Side-chain swaps in a minibinder against an SRPBCC domain-containing protein

How can a small helical protein cover a surface where aromatic and aliphatic side chains lie among charged ones? It has to shield the oily groups from water while leaving the polar ones either solvated or suitably paired. That is the problem at this site on an SRPBCC domain-containing protein from Pseudomonadota.

Target sequence: MSDKPTCTVNVSRQFNMSANTIFDAWLDPKKAGKFLFVTPTGVMKKVEIDARVGGQFCIVESRNGEDAIHIGEYLEIIRPSRLRFSFGGNPFPATYVTISIRSSQTGCELNLIHDGVWMEYRESVTQGWSGILDHLAQLDIG

The starting binder has 63 residues: ETPQEEARRSLRRVIRRARRRLRRRGRRRRYSEEDIEEVKHEVFELFGTVGDGLEDEVEEELA

Computed backbone of the complex, before any changes:
């Protein structure tokens, strides 16, 4: 068991797209592969999403000859307002991400909560999710 | 197919490469806390998470 302190990362973003559009992008491999865990110089290698409770995802980006591998399991899928999944897991300790989306007059608001993040990585994880949400906002998926 | 098996293979490859790098720097007997933290940071960059089991895995592979 870890003796290092953990924290919760909280990131919010407004979108000019509907809640349905934003929610669906997280679960559609073709759309998710354009923003989720994408880096400026990486090449997306695999986007596998089994979009059901108990289903897993595996999203792999090749970065400078190494594979960045992101795995998790869907725990809650309530379209279009709530998506919860584990992030990590064997061989790593699992952490948990909860995405809440509410409609607004001009689009939607998304709030992302990532529980179980080691305190040492709080800033890195916050910046990572902020960048991912910025990428999502720039996509023409509407 | 299992994403966990793929992640485990990738993790071992990353650690083995780090071991070769550390050996080129003259690390032959024991790895410092700084050496281990460097490897943990590399793992975090590739997998988005780090855990206590990682420290054991890193030490085992570097032994």
């Amino acid at each position: 068991m870890s003796d290092k302190p953990t924290c919760t990362v909280n990131v919010s973003r407004q979108f000019n797209m509907s809640a349905n559009t934003i929610f669906d992008a997280w679960l559609d491999p073709k759309k998710a592969g354009k923003f989720l865990f994408v880096t400026p110089t990486g090449v997306m290698k695999k986007v596998e999403i089994d979009a059901r409770v108990g289903g897993q995802f595996c999203i792999v980006e090749s970065r400078n000859g190494e594979d960045a591998i992101h795995i998790g399991e869907y725990l809650e899928i309530i379209r279009p307002s709530r998506l919860r999944f584990s992030f990590g897991g064997n061989p790593f300790p699992a952490t948990y991400v909860t995405i809440s989306i509410r409609s607004s007059q001009t689009g939607c608001e998304l709030n992302l909560i990532h529980d179980g993040v080691w305190m040492e990585y709080r800033e890195s994880v916050t910046q990572g999710w902020s960048g991912i949400l910025d990428h999502l906002a720039q996509l023409d998926i509407g | 197919e299992t994403p966990q098996e793929e992640a485990r293979r990738s993790l071992r490859r990353v650690i083995r490469r780090a071991r070769r790098r550390l050996r080129r720097r003259g690390r032959r007997r024991r790895y410092s806390e700084e050496d281990i933290e460097e490897v943990k940071h590399e793992v975090f960059e590739l997998f988005g998470t780090v855990g206590d089991g990682l420290e054991d895995e890193v030490e085992e592979e570097l032994a």

All structures and binding effects described here come from computational prediction, not from experiment. Each step makes its swaps in the running best, initially the starting binder, and is judged against it.

What does L46->W do in the binder's second helix?

Result: The variant is inferior by the score. Binder L46 rests against target E66 and A68 and shares a backbone hydrogen bond with target I69. The tryptophan variant cannot be placed reliably, perhaps because the ring is too bulky where the backbones meet.

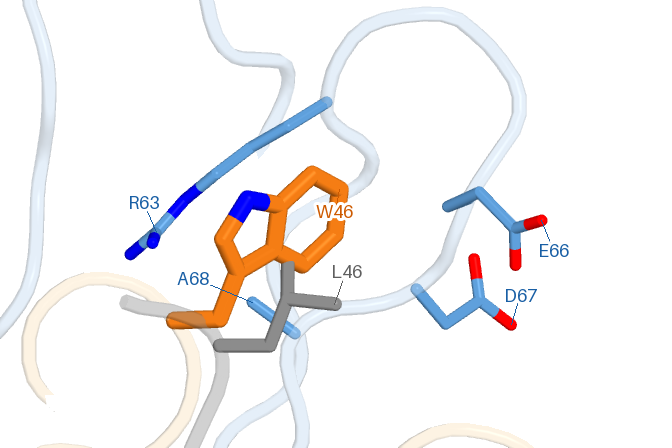
L46->W is shown with target R63, E66, D67 and A68, with the old side chain gray, the new one orange and target residues blue. These views use one predicted model apiece and draw its polar contacts as dashes; some don't hold up in repeat predictions, and the text doesn't count them.

How does F44->S/G51->P, in helix 2 and the following loop, fare?

Result: By the score, this pair is inferior. Binder F44 lies against target Y121, S124 and V125, while G51 only grazes target P93 and W118. No dependable complex is predicted for the variant. Losing the ring or stiffening the loop could each be responsible.

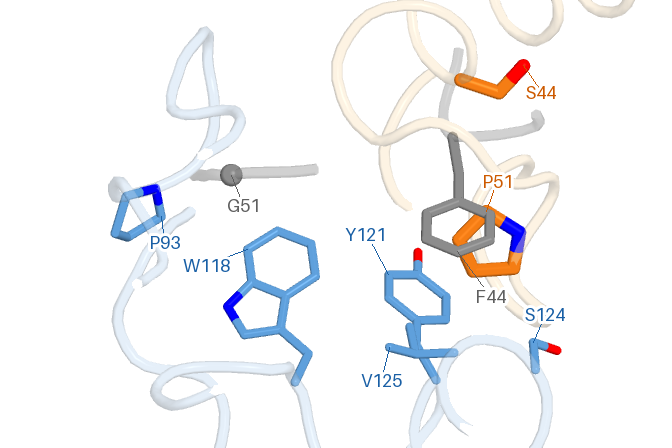
F44->S/G51->P is shown with target P93, W118, Y121, S124 and V125.

What happens with F44->N alone?

Result: This swap is also inferior by the score, and the binder's placement is uncertain. A small polar amide probably cannot replace the broad nonpolar face that phenylalanine presents to target Y121 and V125.

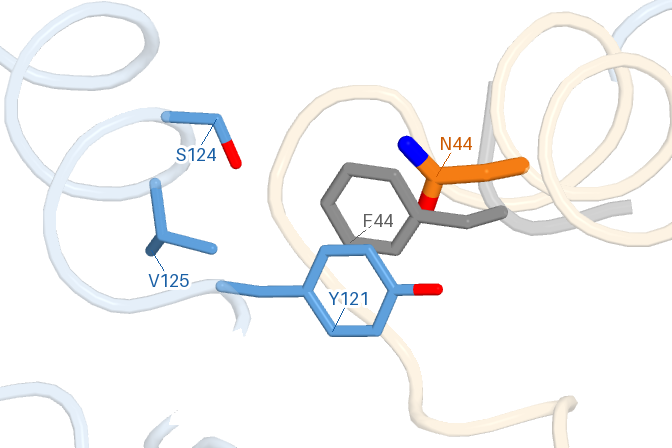
F44->N is shown with target Y121, S124 and V125.

What follows from F47->T/G51->A, in helix 2 and the loop?

Result: The design is inferior by the score. Binder F47 covers target I69 and F92, and the variant has no reliable docking arrangement. Threonine may be too small for that hydrophobic patch, though the added methyl at binder position 51 could also contribute.

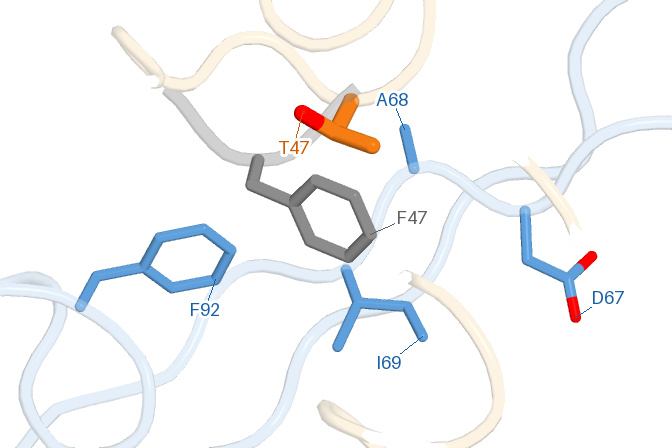
F47->T is laid onto the earlier design's pose, with target D67, A68, I69 and F92.

How does K40->M in helix 2 compare?

Result: It is far superior by the score and becomes the running best. Binder K40 holds a positive charge near target K4, whereas M40 settles against target W118. Trading repulsion for hydrophobic contact plausibly explains the gain. Elsewhere, binder Q4 gains a hydrogen bond to target Q56, and binder A7 and L54 meet target F92 and P93 respectively, while binder P3 leaves target I71.

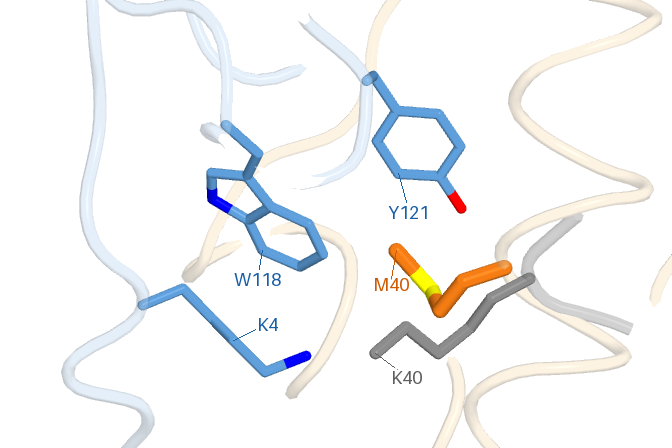
K40->M is shown with target K4, W118 and Y121.

What is the effect of A7->M/E55->S, in helices 1 and 3?

Result: The combination is inferior by the score. Binder A7 touches target P91 and F92, and methionine extends that reach to I69 and I71. Serine, however, gives up the hydrogen bond from binder E55 to target S2 and its contact with W118. Binder Q4 and L54 also lose their new partners. The losses may outweigh the added packing, but neither swap is tested alone.

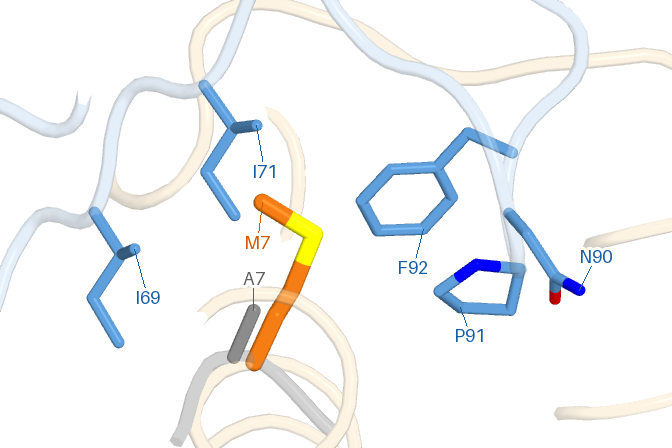
A7->M is shown with target I69, I71, N90, P91 and F92.

Where does F47->I in helix 2 leave the design?

Result: It ends up far inferior by the score. With the ring that meets target I69 and F92 gone, no trustworthy complex emerges. Isoleucine is hydrophobic too, so this position probably depends on phenylalanine's shape or tolerates branching near the backbone poorly.

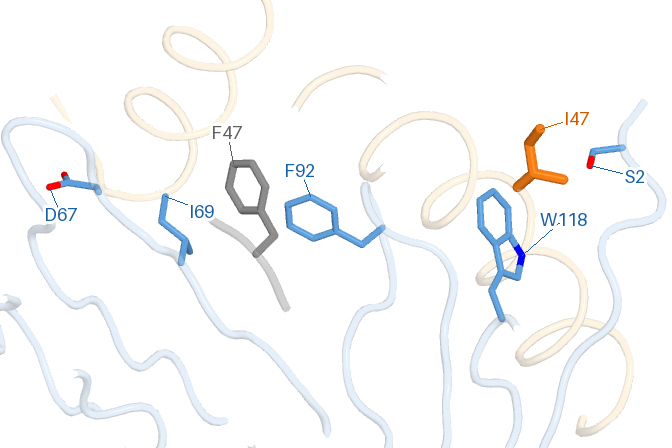
F47->I is overlaid on the earlier design's pose, with target residues including I69 and F92.

What does G51->S do in the loop?

Result: The swap is superior by the score and is carried forward with M40. Where glycine merely brushes target P93 and W118, serine forms a hydrogen bond to the P93 backbone, which may anchor the loop. Binder L46 and F47 gain packing against target I69 and G89 respectively, although binder E6 and A7 lose theirs.

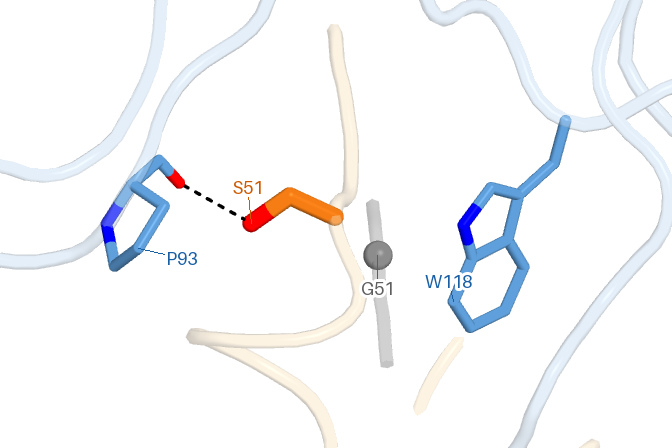
G51->S is shown with target P93 and W118.

How does G48->Q, in the same loop, fare?

Result: By the score it is far inferior. Binder G48 sits just within reach of target H70 and F87, and the glutamine variant cannot be positioned with confidence. There may be no room for a side chain, or the turn may need backbone angles that favor glycine.

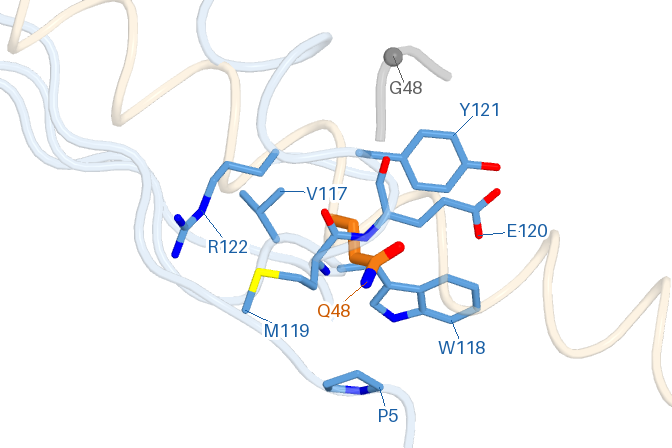
G48->Q is laid onto the earlier design's pose, with target residues including W118, E120 and Y121.

What comes of L46->V/G53->A, in helices 2 and 3?

Result: This pair is far inferior by the score. Binder L46 both packs against target I69 and pairs with its backbone, while G53 skims target F92 and P93. The variant's placement is unresolved. Valine may disturb the backbone pairing, or alanine may crowd a close approach.

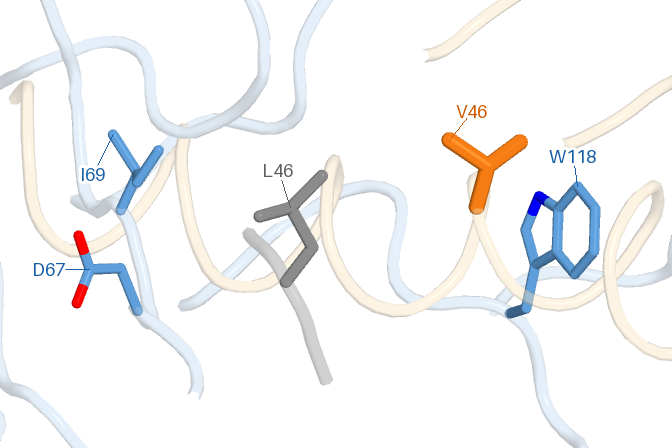
L46->V is overlaid on the earlier design's pose, with target D67, I69 and W118.

How does E45->K/D56->F, also in helices 2 and 3, compare?

Result: The variant is far inferior by the score and lacks a dependable pose. Binder E45 has only glancing contact with target R63 and A68, as does binder D56 with target M1. Such light contacts explain little, although lysine near target R63 could be repelled.

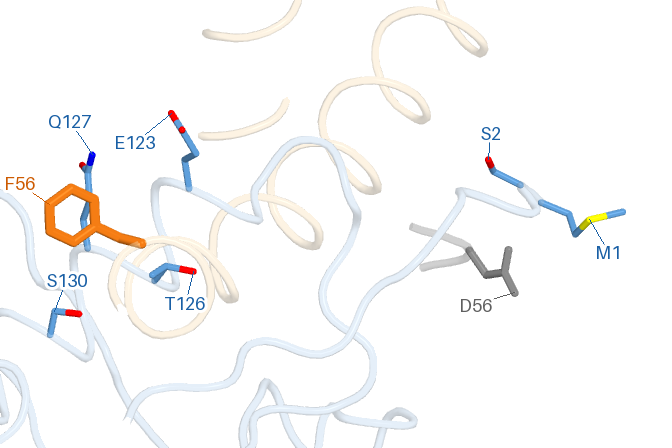
D56->F is laid onto the earlier design's pose, with target residues including M1, S2 and Q127.

What happens with G53->V in helix 3?

Result: Valine is far inferior by the score. Glycine hardly meets target F92 and P93, yet its replacement leaves no convincing complex. The position may need to stay small, which would also fit the earlier pair containing alanine.

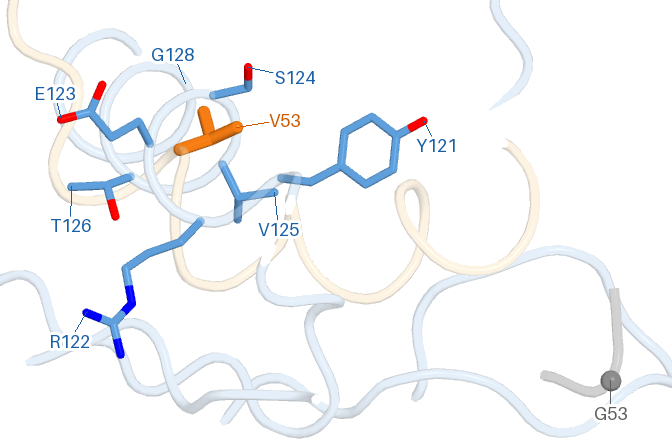
G53->V is overlaid on the earlier design's pose, with target residues including Y121, S124 and V125.

What is the effect of V50->W in the loop?

Result: The design is far inferior by the score. Binder V50 nestles against target W118 and Y121, whereas the tryptophan variant has no well-defined placement. A large ring probably overfills the space beside those aromatic side chains.

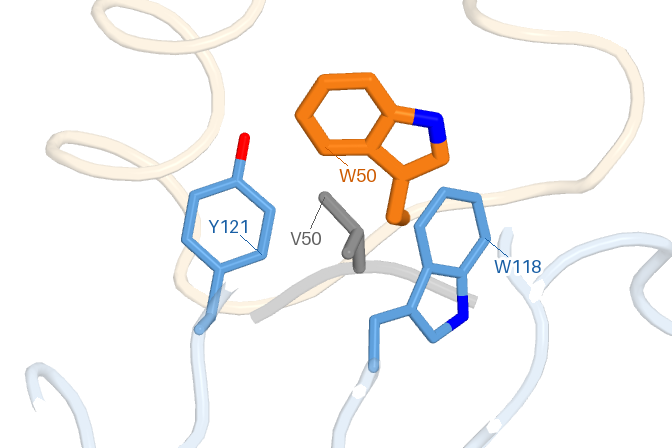
V50->W is shown with target W118 and Y121.

What follows from E6->L/T49->V, in helix 1 and the loop?

Result: The pair is superior by the score, and both swaps join M40 and S51 in the running best. Binder position 6 exchanges a salt bridge with target K46 for packing against I69. Binder V49 keeps threonine's contact with target F87 and adds T95. Better nonpolar coverage is a likely reason, but the credit cannot be assigned to either swap.

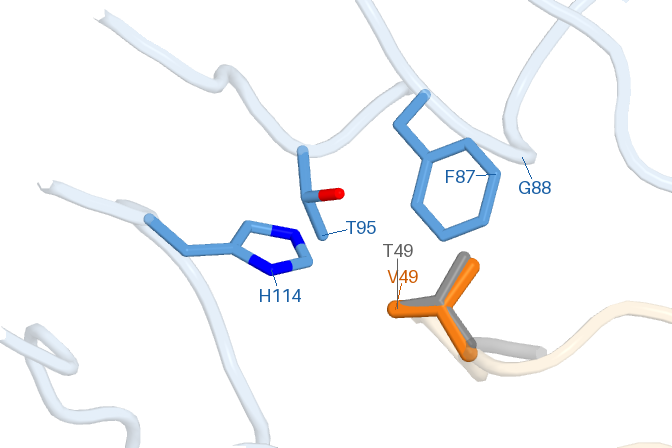
T49->V is shown with target F87, G88, T95 and H114.

How does L11->V in helix 1 fare?

Result: By the score, it is far inferior. Binder L11 has no consistent target contact in the running best, while valine reaches target F92. Binder E45 gains a backbone hydrogen bond to target R63, but binder L46 stops packing against target I69 and binder D52 loses its hydrogen bond to target W118. Leucine may therefore help by keeping the binder's helices aligned.

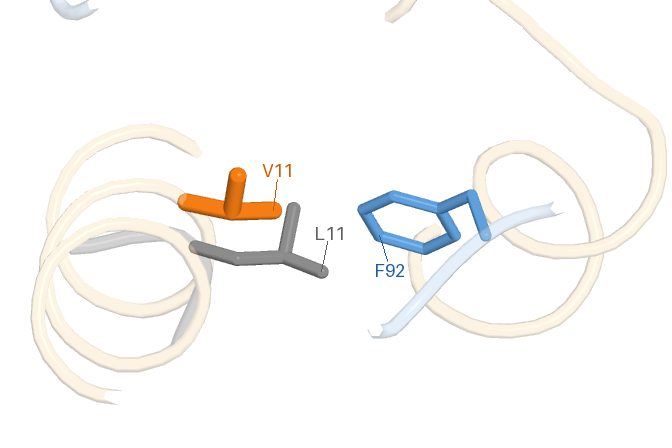
L11->V is shown with target F92.

What does P3->Y/V50->W do, in helix 1 and the loop?

Result: This variant is far inferior by the score. Tyrosine retains proline's contacts with target C58 and I71, adds Q56 and F57, and both touches and hydrogen-bonds to E48. Binder W50 keeps target W118 but trades Y121 for K4. The binder shifts, gaining contacts around target E66, while its Q4, L6 and M40 lose target Q56, I69 and W118 respectively. Since V50->W alone is also far inferior, tryptophan is the likelier cause.

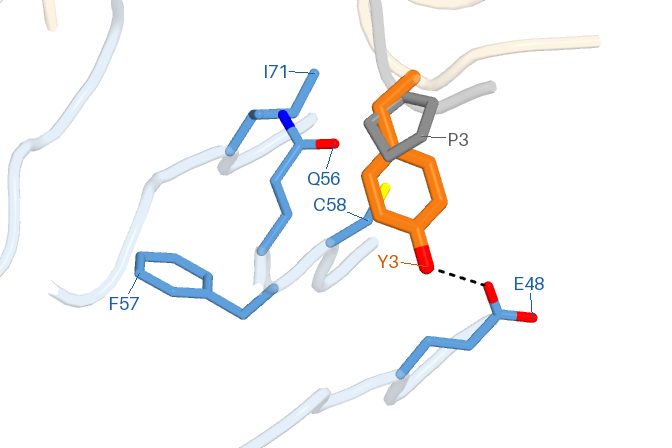
P3->Y is shown with target E48, Q56, F57, C58 and I71.

The overall best design carries E6->L/K40->M/T49->V/G51->S. It is far superior to the start by the score, and its interface is predicted with confidence.

Final sequence: ETPQELARRSLRRVIRRARRRLRRRGRRRRYSEEDIEEVMHEVFELFGVVSDGLEDEVEEELA

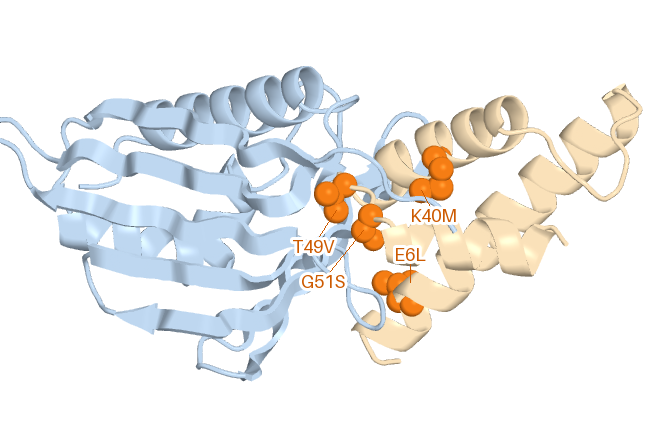
The whole final complex is shown with the target pale blue, the binder pale orange and side chains that differ from the start as orange spheres.

For this target, the predictions favor an interface centered on the binder's second helix and the following loop. They prefer phenylalanine at binder positions 44 and 47, against target Y121 and I69 respectively, and leucine at 46, where the backbone pairs with target I69. At binder position 40 they favor methionine against target W118 over a positive charge near K4. In the loop, they favor a compact valine at 50 and a serine at 51 that bonds to the target backbone. Nonpolar L6 and V49 in the binder are favored as a pair.

The predictions argue against replacing binder G48 or G53 with larger residues, putting tryptophan at 46 or 50, removing either phenylalanine ring, or shortening L11. Extra contacts at one position do not improve predicted binding reliably, so each should be weighed against what the rest of the interface gives up.